A leucine on a helical face marks this site on a GTP-binding protein from a Rhodospirillaceae bacterium, with nonpolar residues around it and aspartates further along the helix. The binder was a nanobody, and numbering runs sequentially along each chain shown. All structures and binding effects described here were computed rather than measured.

Target sequence: MGTHHDLAQDFPELKDDIHAMKMADAHFRRLAEEYEAVCKELHRAQDGAGVMDDAHAEELKKQRVTLKDDLFAMLRLHQAAQQKAAV

Starting nanobody: QVQLQESGGGLVQTGGSLRLSCKASGRTDGIPYMVWSRQAPGKQREFVAGILWSSGATYYSGSVKGRFTVSRDNAKETVYLQMNDLKPEDSAVYYCAAYQTILGRWNPDFPIYWGRGTQVTVSS

The predicted pose of the binder on its target:
């Protein structure tokens, strides 16, 4: 059953940082879980396992983009504040 | 795409304060975060502070934490940097910068858009 539609698949070079942020920051963890859920729902619709109208699918795709952007920004800003990476 | 314009720089004495502004214009959608960076002559550009566009969460380098505050207005098109207790080592050109996505595409080799910079000079 495993699914691979999570944040680490989009940013594999940041896998350890993502894990650390999920453990350290409840807000980051909540957004990462929301991203994963949206990705799973869209994947099920693409595979034909679920039925989803076009308007709902478009809303989920917009949410996916916004969540991905926010999560990436949080990772980059956190790393910059700890001086692990340039912005 | 997005256009960034810094203002508020100037000459100030040690211990003084300045407030920088960064106005975003043009296409302002798809900007998940904005940052302030600075560069002194002969040195590499360094991160100063950053802010998530959506939530307003803030991040600081260790050298400015407790002295500088980044914020945004309610319209989310202007970002500020309040700089208190300024020191000569804070003298630099200050830049604002934004990462901007294009049509939901994600590219880790992204263009970062930079403003032209504003000079801050802190005298003894």
């Amino acid at each position: 059953m495993g699914t691979h539609h999570d944040l680490a698949q989009d940013f594999p070079e940041l896998k350890d940082d993502i894990h650390a942020m999920k453990m350290a920051d409840a807000h980051f963890r909540r957004l990462a879980e929301e991203y994963e859920a949206v990705c799973k729902e869209l994947h099920r619709a693409q595979d034909g396992a679920g039925v989803m109208d076009d308007a709902h699918a478009e809303e989920l795709k917009k949410q996916r983009v916004t969540l991905k952007d926010d999560l990436f920004a949080m990772l980059r800003l956190h790393q910059a504040a700890q001086q692990k990476a340039a912005v | 795409q997005v256009q960034l314009q810094e203002s508020g720089g100037g000459l100030v004495q040690t211990g003084g304060s300045l407030r920088l502004s960064c106005k975003a214009s043009g296409r302002t959608d798809g900007i998940p975060y904005m940052v302030w960076s600075r560069q002194a002559p002969g040195k590499q550009r360094e991160f100063v502070a950053g802010i998530l566009w959506s939530s307003g969460a803030t991040y600081y380098s260790g050298s400015v934490k407790g002295r500088f505050t980044v914020s945004r207005d309610n319209a989310k098109e202007t970002v500020y940097l309040q700089m208190n207790d300024l020191k000569p080592e804070d003298s630099a050109v200050y830049y604002c910068a934004a990462y901007q996505t294009i049509l939901g595409r994600w590219n880790p080799d992204f263009p970062i858009y930079w403003g032209r910079g504003t000079q801050v000079t802190v005298s003894s």

That leucine, target L77, lay against the binder's Y33 in CDR1, F47 in the framework, and L52 and Y59 in CDR2. Binder P32 rested on target D69, and binder S54 hydrogen-bonded to target D70. From CDR3, W106 packed against the target's F11, K68, D69 and F72. Each candidate was compared with the parent sequence, meaning the best design up to that point.

The first candidate, W to Y at position 106, ranked about level with the parent sequence and was not adopted. The smaller ring kept target F11 and F72 but let go of K68 and D69. The pose shifted, and binder Y33 gained packing on target M74 and H78 and a hydrogen bond to H78, which may have offset the losses.

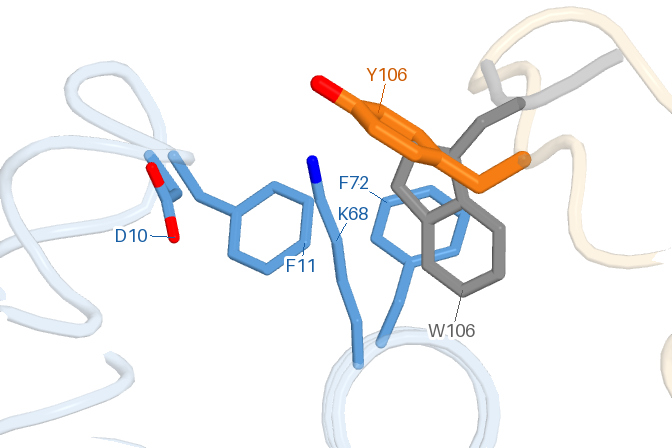
W to Y at position 106, with the old side chain in gray, the new one in orange, and target D10, F11, K68 and F72 in blue. These views use one predicted model apiece and draw its polar contacts as dashes; the text goes by what most predictions agree on, which may be fewer bonds.

S to T at position 54 was predicted to diminish binding. The serine had hydrogen-bonded to target D70. Threonine keeps a hydroxyl, so its extra methyl group may have been hard to accommodate, but the candidate could not be placed reliably enough to tell.

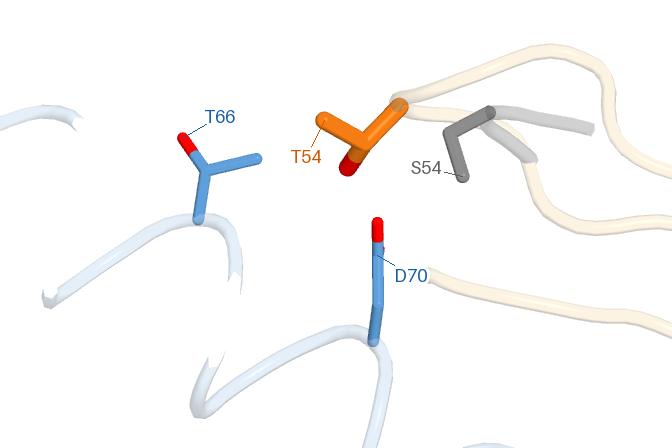
S to T at position 54, near target T66 and D70.

Combining G to S at position 50 with W to F at position 106 ranked lower. In the parent sequence, G50 of CDR2 had grazed target L77, while W106 reached from target F11 and F72 to K68 and D69. No dependable pose emerged, so either added bulk at 50 or the smaller ring at 106 could have been responsible.

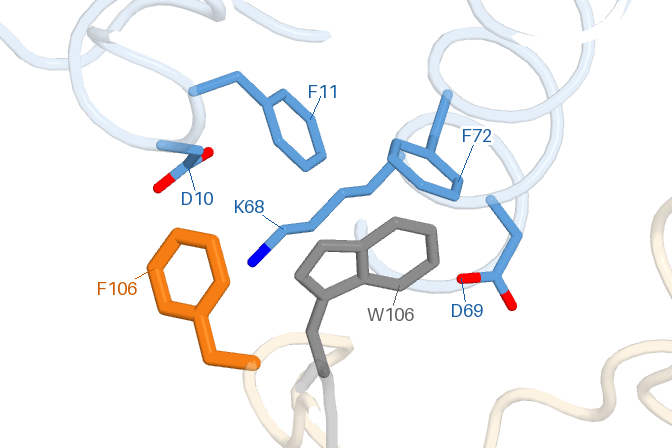
W to F at position 106, laid onto the earlier pose beside target F11, K68, D69 and F72.

With T to R at position 101 and W to I at position 106, computed binding went up. T101 in CDR3 had only brushed target D69, whereas the long, positive arginine formed a salt bridge with it. I106 held none of the tryptophan's contacts, though in the shifted pose binder F110 settled against target F72. The charge pairing was a plausible source of the gain, but the replacements were not separated. Both were carried forward.

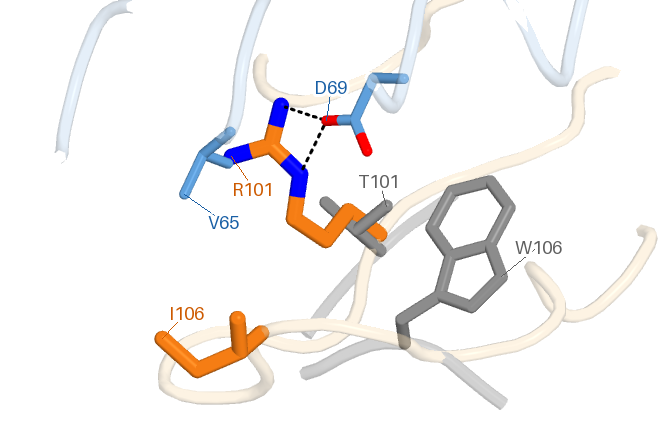
T to R at position 101 and W to I at position 106, with target V65 and D69.

Y to A at position 33 left predicted binding about the same, and the tyrosine stayed. Its ring had covered target A73, R76 and L77, while alanine only skimmed A73 and L77. As the pose moved, binder S55 hydrogen-bonded to target H27, and binder Y99 and W114 met target R76 and V87, respectively, perhaps compensating for the missing ring.

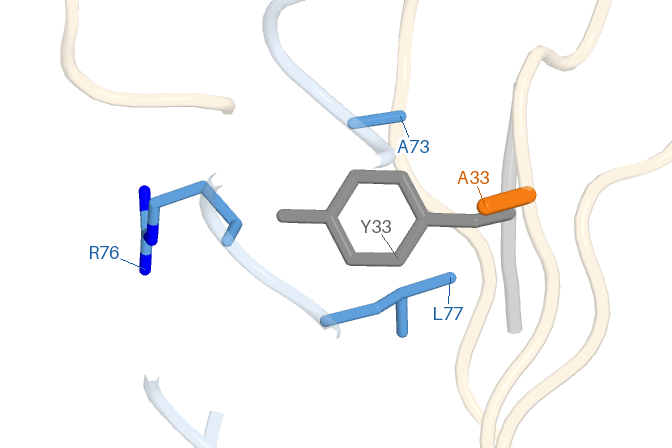
Y to A at position 33, facing target A73, R76 and L77.

A candidate carrying S to K at position 54 and Y to L at position 59 was expected to reduce affinity. Despite its charge, lysine found no lasting partner in place of the serine's hydrogen bond to target D70. Binder Y59 had lain on target M74 and L77, but the leucine sat against M21 and D25 in an altered pose that also parted binder F110 from target F72. Either replacement could have caused the decline.

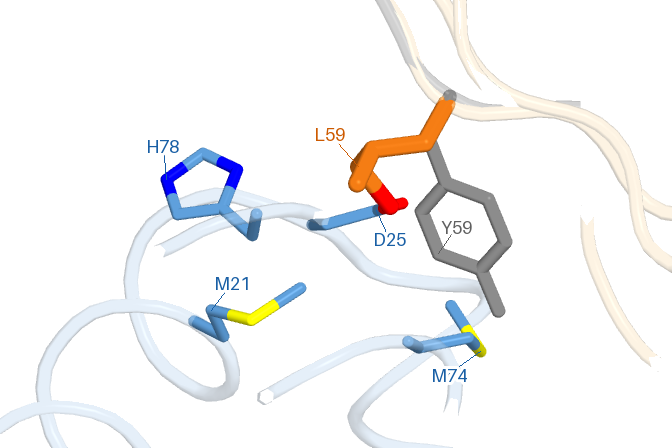
Y to L at position 59, with target M21, D25, M74 and H78.

Y to I at position 59, together with R to N at position 101, ranked far worse. Asparagine is short and neutral and cannot reproduce the salt bridge to target D69, and isoleucine lacks the flat ring that had covered target M74 and L77. Both explanations remained inferences, since the modelled placement was uncertain.

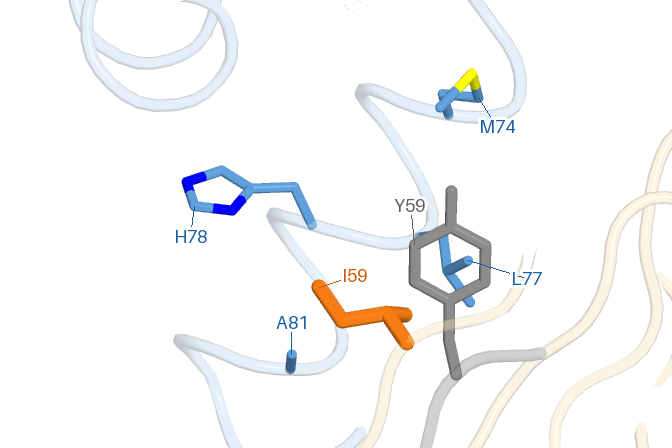
Y to I at position 59, near target M74, L77, H78 and A81.

In CDR1, P to L at position 32 was predicted to boost binding. Proline had by now been making only glancing contact with target D69 and A73, and leucine packed against D69, probably helped by its longer reach. Binder F47 and W114 also picked up target V87. This candidate became the parent sequence.

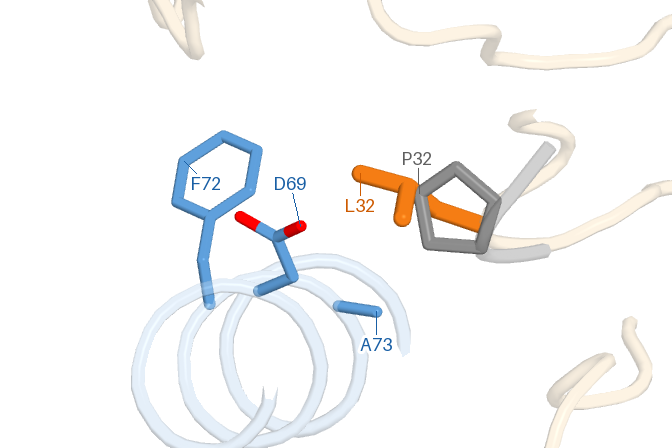
P to L at position 32, beside target D69, F72 and A73.

Computed binding went down sharply with G to M at position 50 and Y to I at position 99. The glycine had sat at the edge of target L77, and Y99 in CDR3 had lacked a stable target contact. Methionine may have crowded a tight space, consistent with the earlier serine candidate, or the tyrosine may have supported its loop. There was no trustworthy pose to decide between these readings.

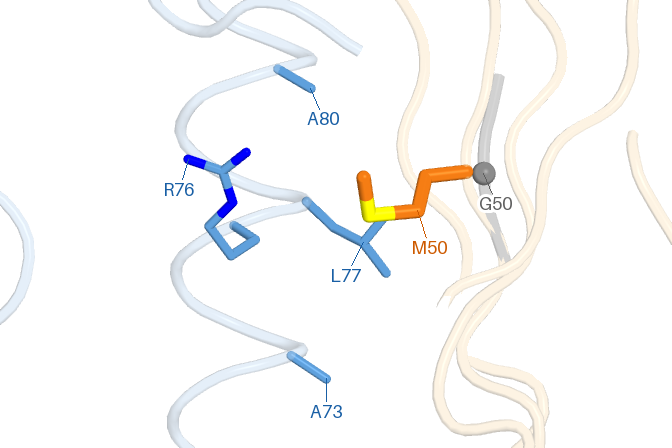
G to M at position 50, laid onto the earlier pose with target A73, R76, L77 and A80.

The pairing of Y to M at position 33 and I to L at position 51 ranked lower. Methionine covered target A73 and L77 as tyrosine had, and position 51 in CDR2 stayed marginally in touch with L77. Binder L32 gained target A73, while binder W114 lost target V87. These small differences did not explain the result.

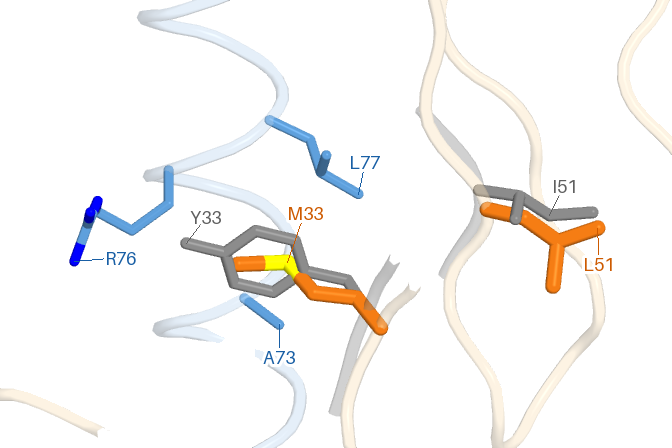
Y to M at position 33 and I to L at position 51, with target A73, R76 and L77.

Y to F at position 33 with S to Q at position 54 was predicted to diminish binding. Phenylalanine retained target A73 and L77 and added R76, but glutamine merely brushed target D70, where serine had made a hydrogen bond. Since position 33 had tolerated even alanine, the lost bond seemed the likelier cause.

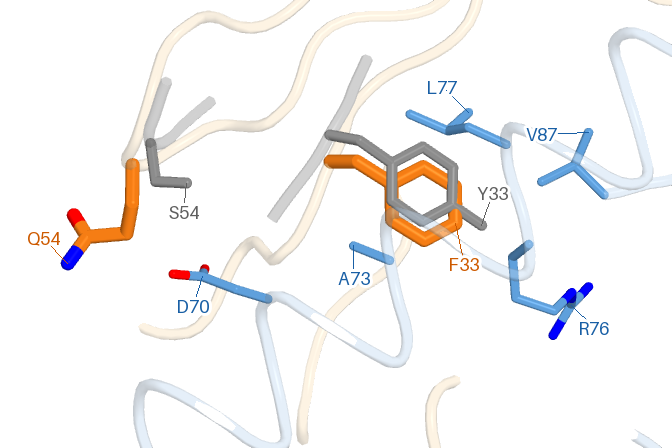
Y to F at position 33 and S to Q at position 54, with target D70, A73, R76 and L77.

I to W at position 106 with I to V at position 112 was expected to enhance affinity. Where I106 had lacked a lasting contact, the returning tryptophan packed on target F11, K68, D69 and F72, its broad ring suiting both aromatic neighbours and the carbon stems of charged ones. Binder L32 extended onto target D70 and A73, and binder S55 met target H27. Position 112 in CDR3 had no steady partner before or after, which suggested, without isolating it, that tryptophan supplied the gain. Both replacements entered the parent sequence.

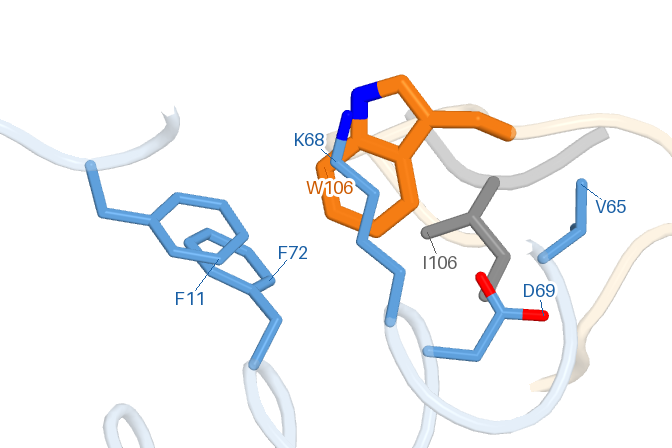
I to W at position 106, among target F11, V65, K68, D69 and F72.

S to T at position 55 made no appreciable difference to the ranking, so serine was retained. Both side chains rested against target H27, suggesting that this part of CDR2 had room for an extra methyl group but little use for it.

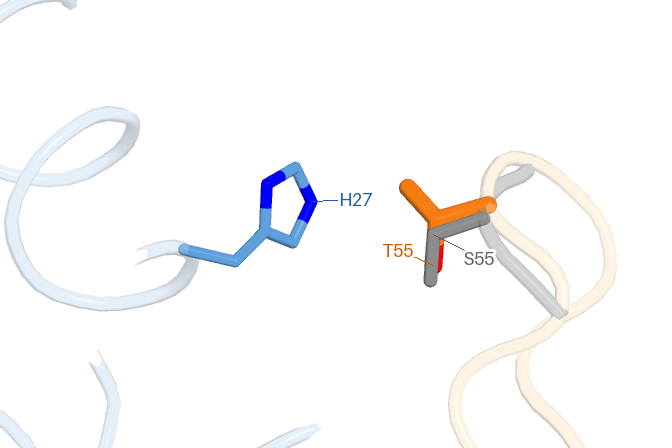
S to T at position 55, next to target H27.

When S to T at position 55 was joined by P to V at position 108, computed binding went down. P108 in CDR3 had packed on target F72 while its backbone hydrogen-bonded to target R76. Valine lay against target E13 instead, and binder T55 no longer held target H27. Because the threonine alone had been neutral, the proline replacement was the probable cause, perhaps through loosening of the loop.

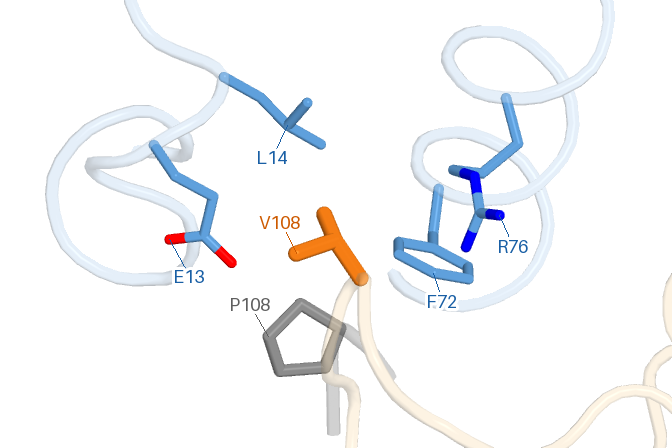
P to V at position 108, with target E13, L14, F72 and R76.

The candidate with Y to D at position 99 and W to K at position 106 ranked far lower. Aspartate gave up the tyrosine's faint contact with target R76, and lysine kept none of the packing on target F11, K68, D69 and F72. Binder L32 and F47 also lost contacts. A flexible, charged side chain probably suited the aromatic patch poorly, although the new charge at 99 may have contributed.

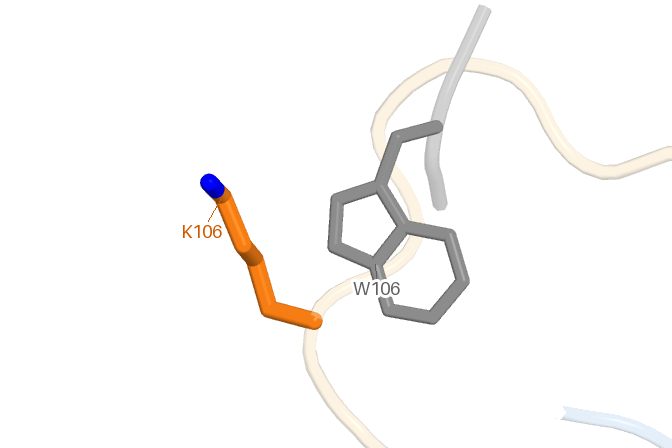
W to K at position 106, with no target residue near enough to be drawn.

R to T at position 101 was expected to reduce affinity. Arginine had formed salt bridges with target D69 and D70, packed on D69 and hydrogen-bonded to the backbone of target T66. Threonine managed only a hydrogen bond to D69, and binder L32, S55 and W106 each lost some packing. This single replacement showed the arginine's own contribution, likely a matter of both reach and charge.

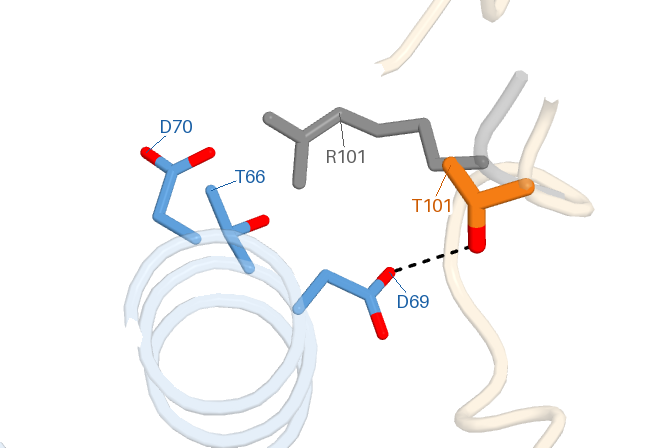
R to T at position 101, facing target T66, D69 and D70.

S to H at position 54 and P to Q at position 108 together ranked far worse. Histidine lost the hydrogen bond to target D70, and glutamine only grazed target V65 in place of the proline's hold on F72 and R76. Binder W106 also came away from target F11. Disturbing CDR2 and CDR3 at once may have accounted for the size of the drop.

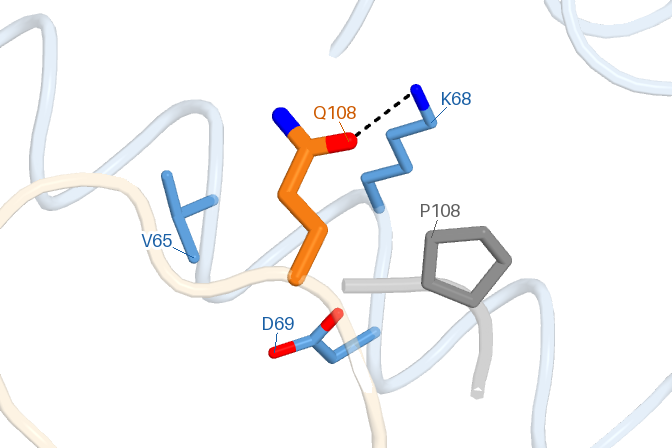
P to Q at position 108, with target V65, K68 and D69.

L to N at position 32 with Y to S at position 33 was predicted to diminish binding greatly. Leucine's packing on target D69, D70 and A73 faded to light contact, and serine just reached target R76 and L77, where tyrosine had covered A73 and L77. Binder W106 lost target K68, and binder P108 lost target F72. Making both CDR1 positions small and polar probably removed too much packing surface, though their shares could not be separated.

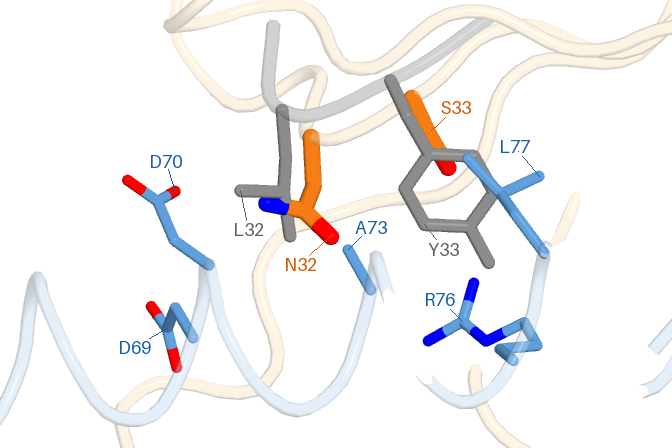
L to N at position 32 and Y to S at position 33, with target D69, D70, A73, R76 and L77.

The best design overall was the candidate that restored W106 and introduced V112. It ranked far better than the start, from which it differed by P to L at position 32, T to R at position 101 and I to V at position 112. Its interface was predicted with moderate confidence.

Final nanobody: QVQLQESGGGLVQTGGSLRLSCKASGRTDGILYMVWSRQAPGKQREFVAGILWSSGATYYSGSVKGRFTVSRDNAKETVYLQMNDLKPEDSAVYYCAAYQRILGRWNPDFPVYWGRGTQVTVSS

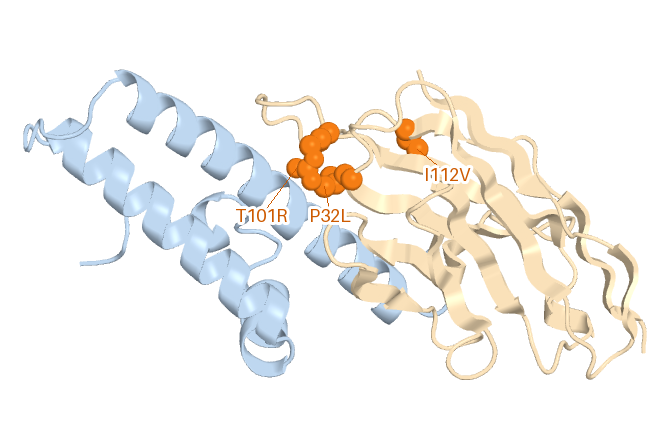
The final complex, with the target in pale blue, the binder in pale orange and the side chains that differ from the start as orange spheres.

The predictions favored a binder that met both the acidic and the nonpolar parts of this helical face. At target D69 and D70, that meant a long, positive arginine at binder position 101, a small hydrogen-bonding serine at 54 and a leucine for packing at 32. Around target F11 and F72, the best design placed tryptophan at 106, although tyrosine had ranked similarly in the starting background. Binder P108 and F110 added packing on target F72, while the P108 backbone and a salt bridge from binder D109 held target R76. Further along, binder Y33, F47 and Y59 covered target L77, and binder L52 covered target M74. Of these binder residues, F47, L52, D109 and F110 were never varied, so their roles rested on modelled contacts alone.

Binder positions 33 and 55 each tolerated a single replacement, and V112 had no demonstrated benefit of its own. The predictions disfavored anything larger than serine tried at 54 and shorter, neutral residues at 101. On the less certain evidence of paired replacements, they also argued against adding a side chain at 50, exchanging Y59 for an aliphatic residue, replacing Y99 or P108, putting lysine at 106, or making both 32 and 33 small and polar.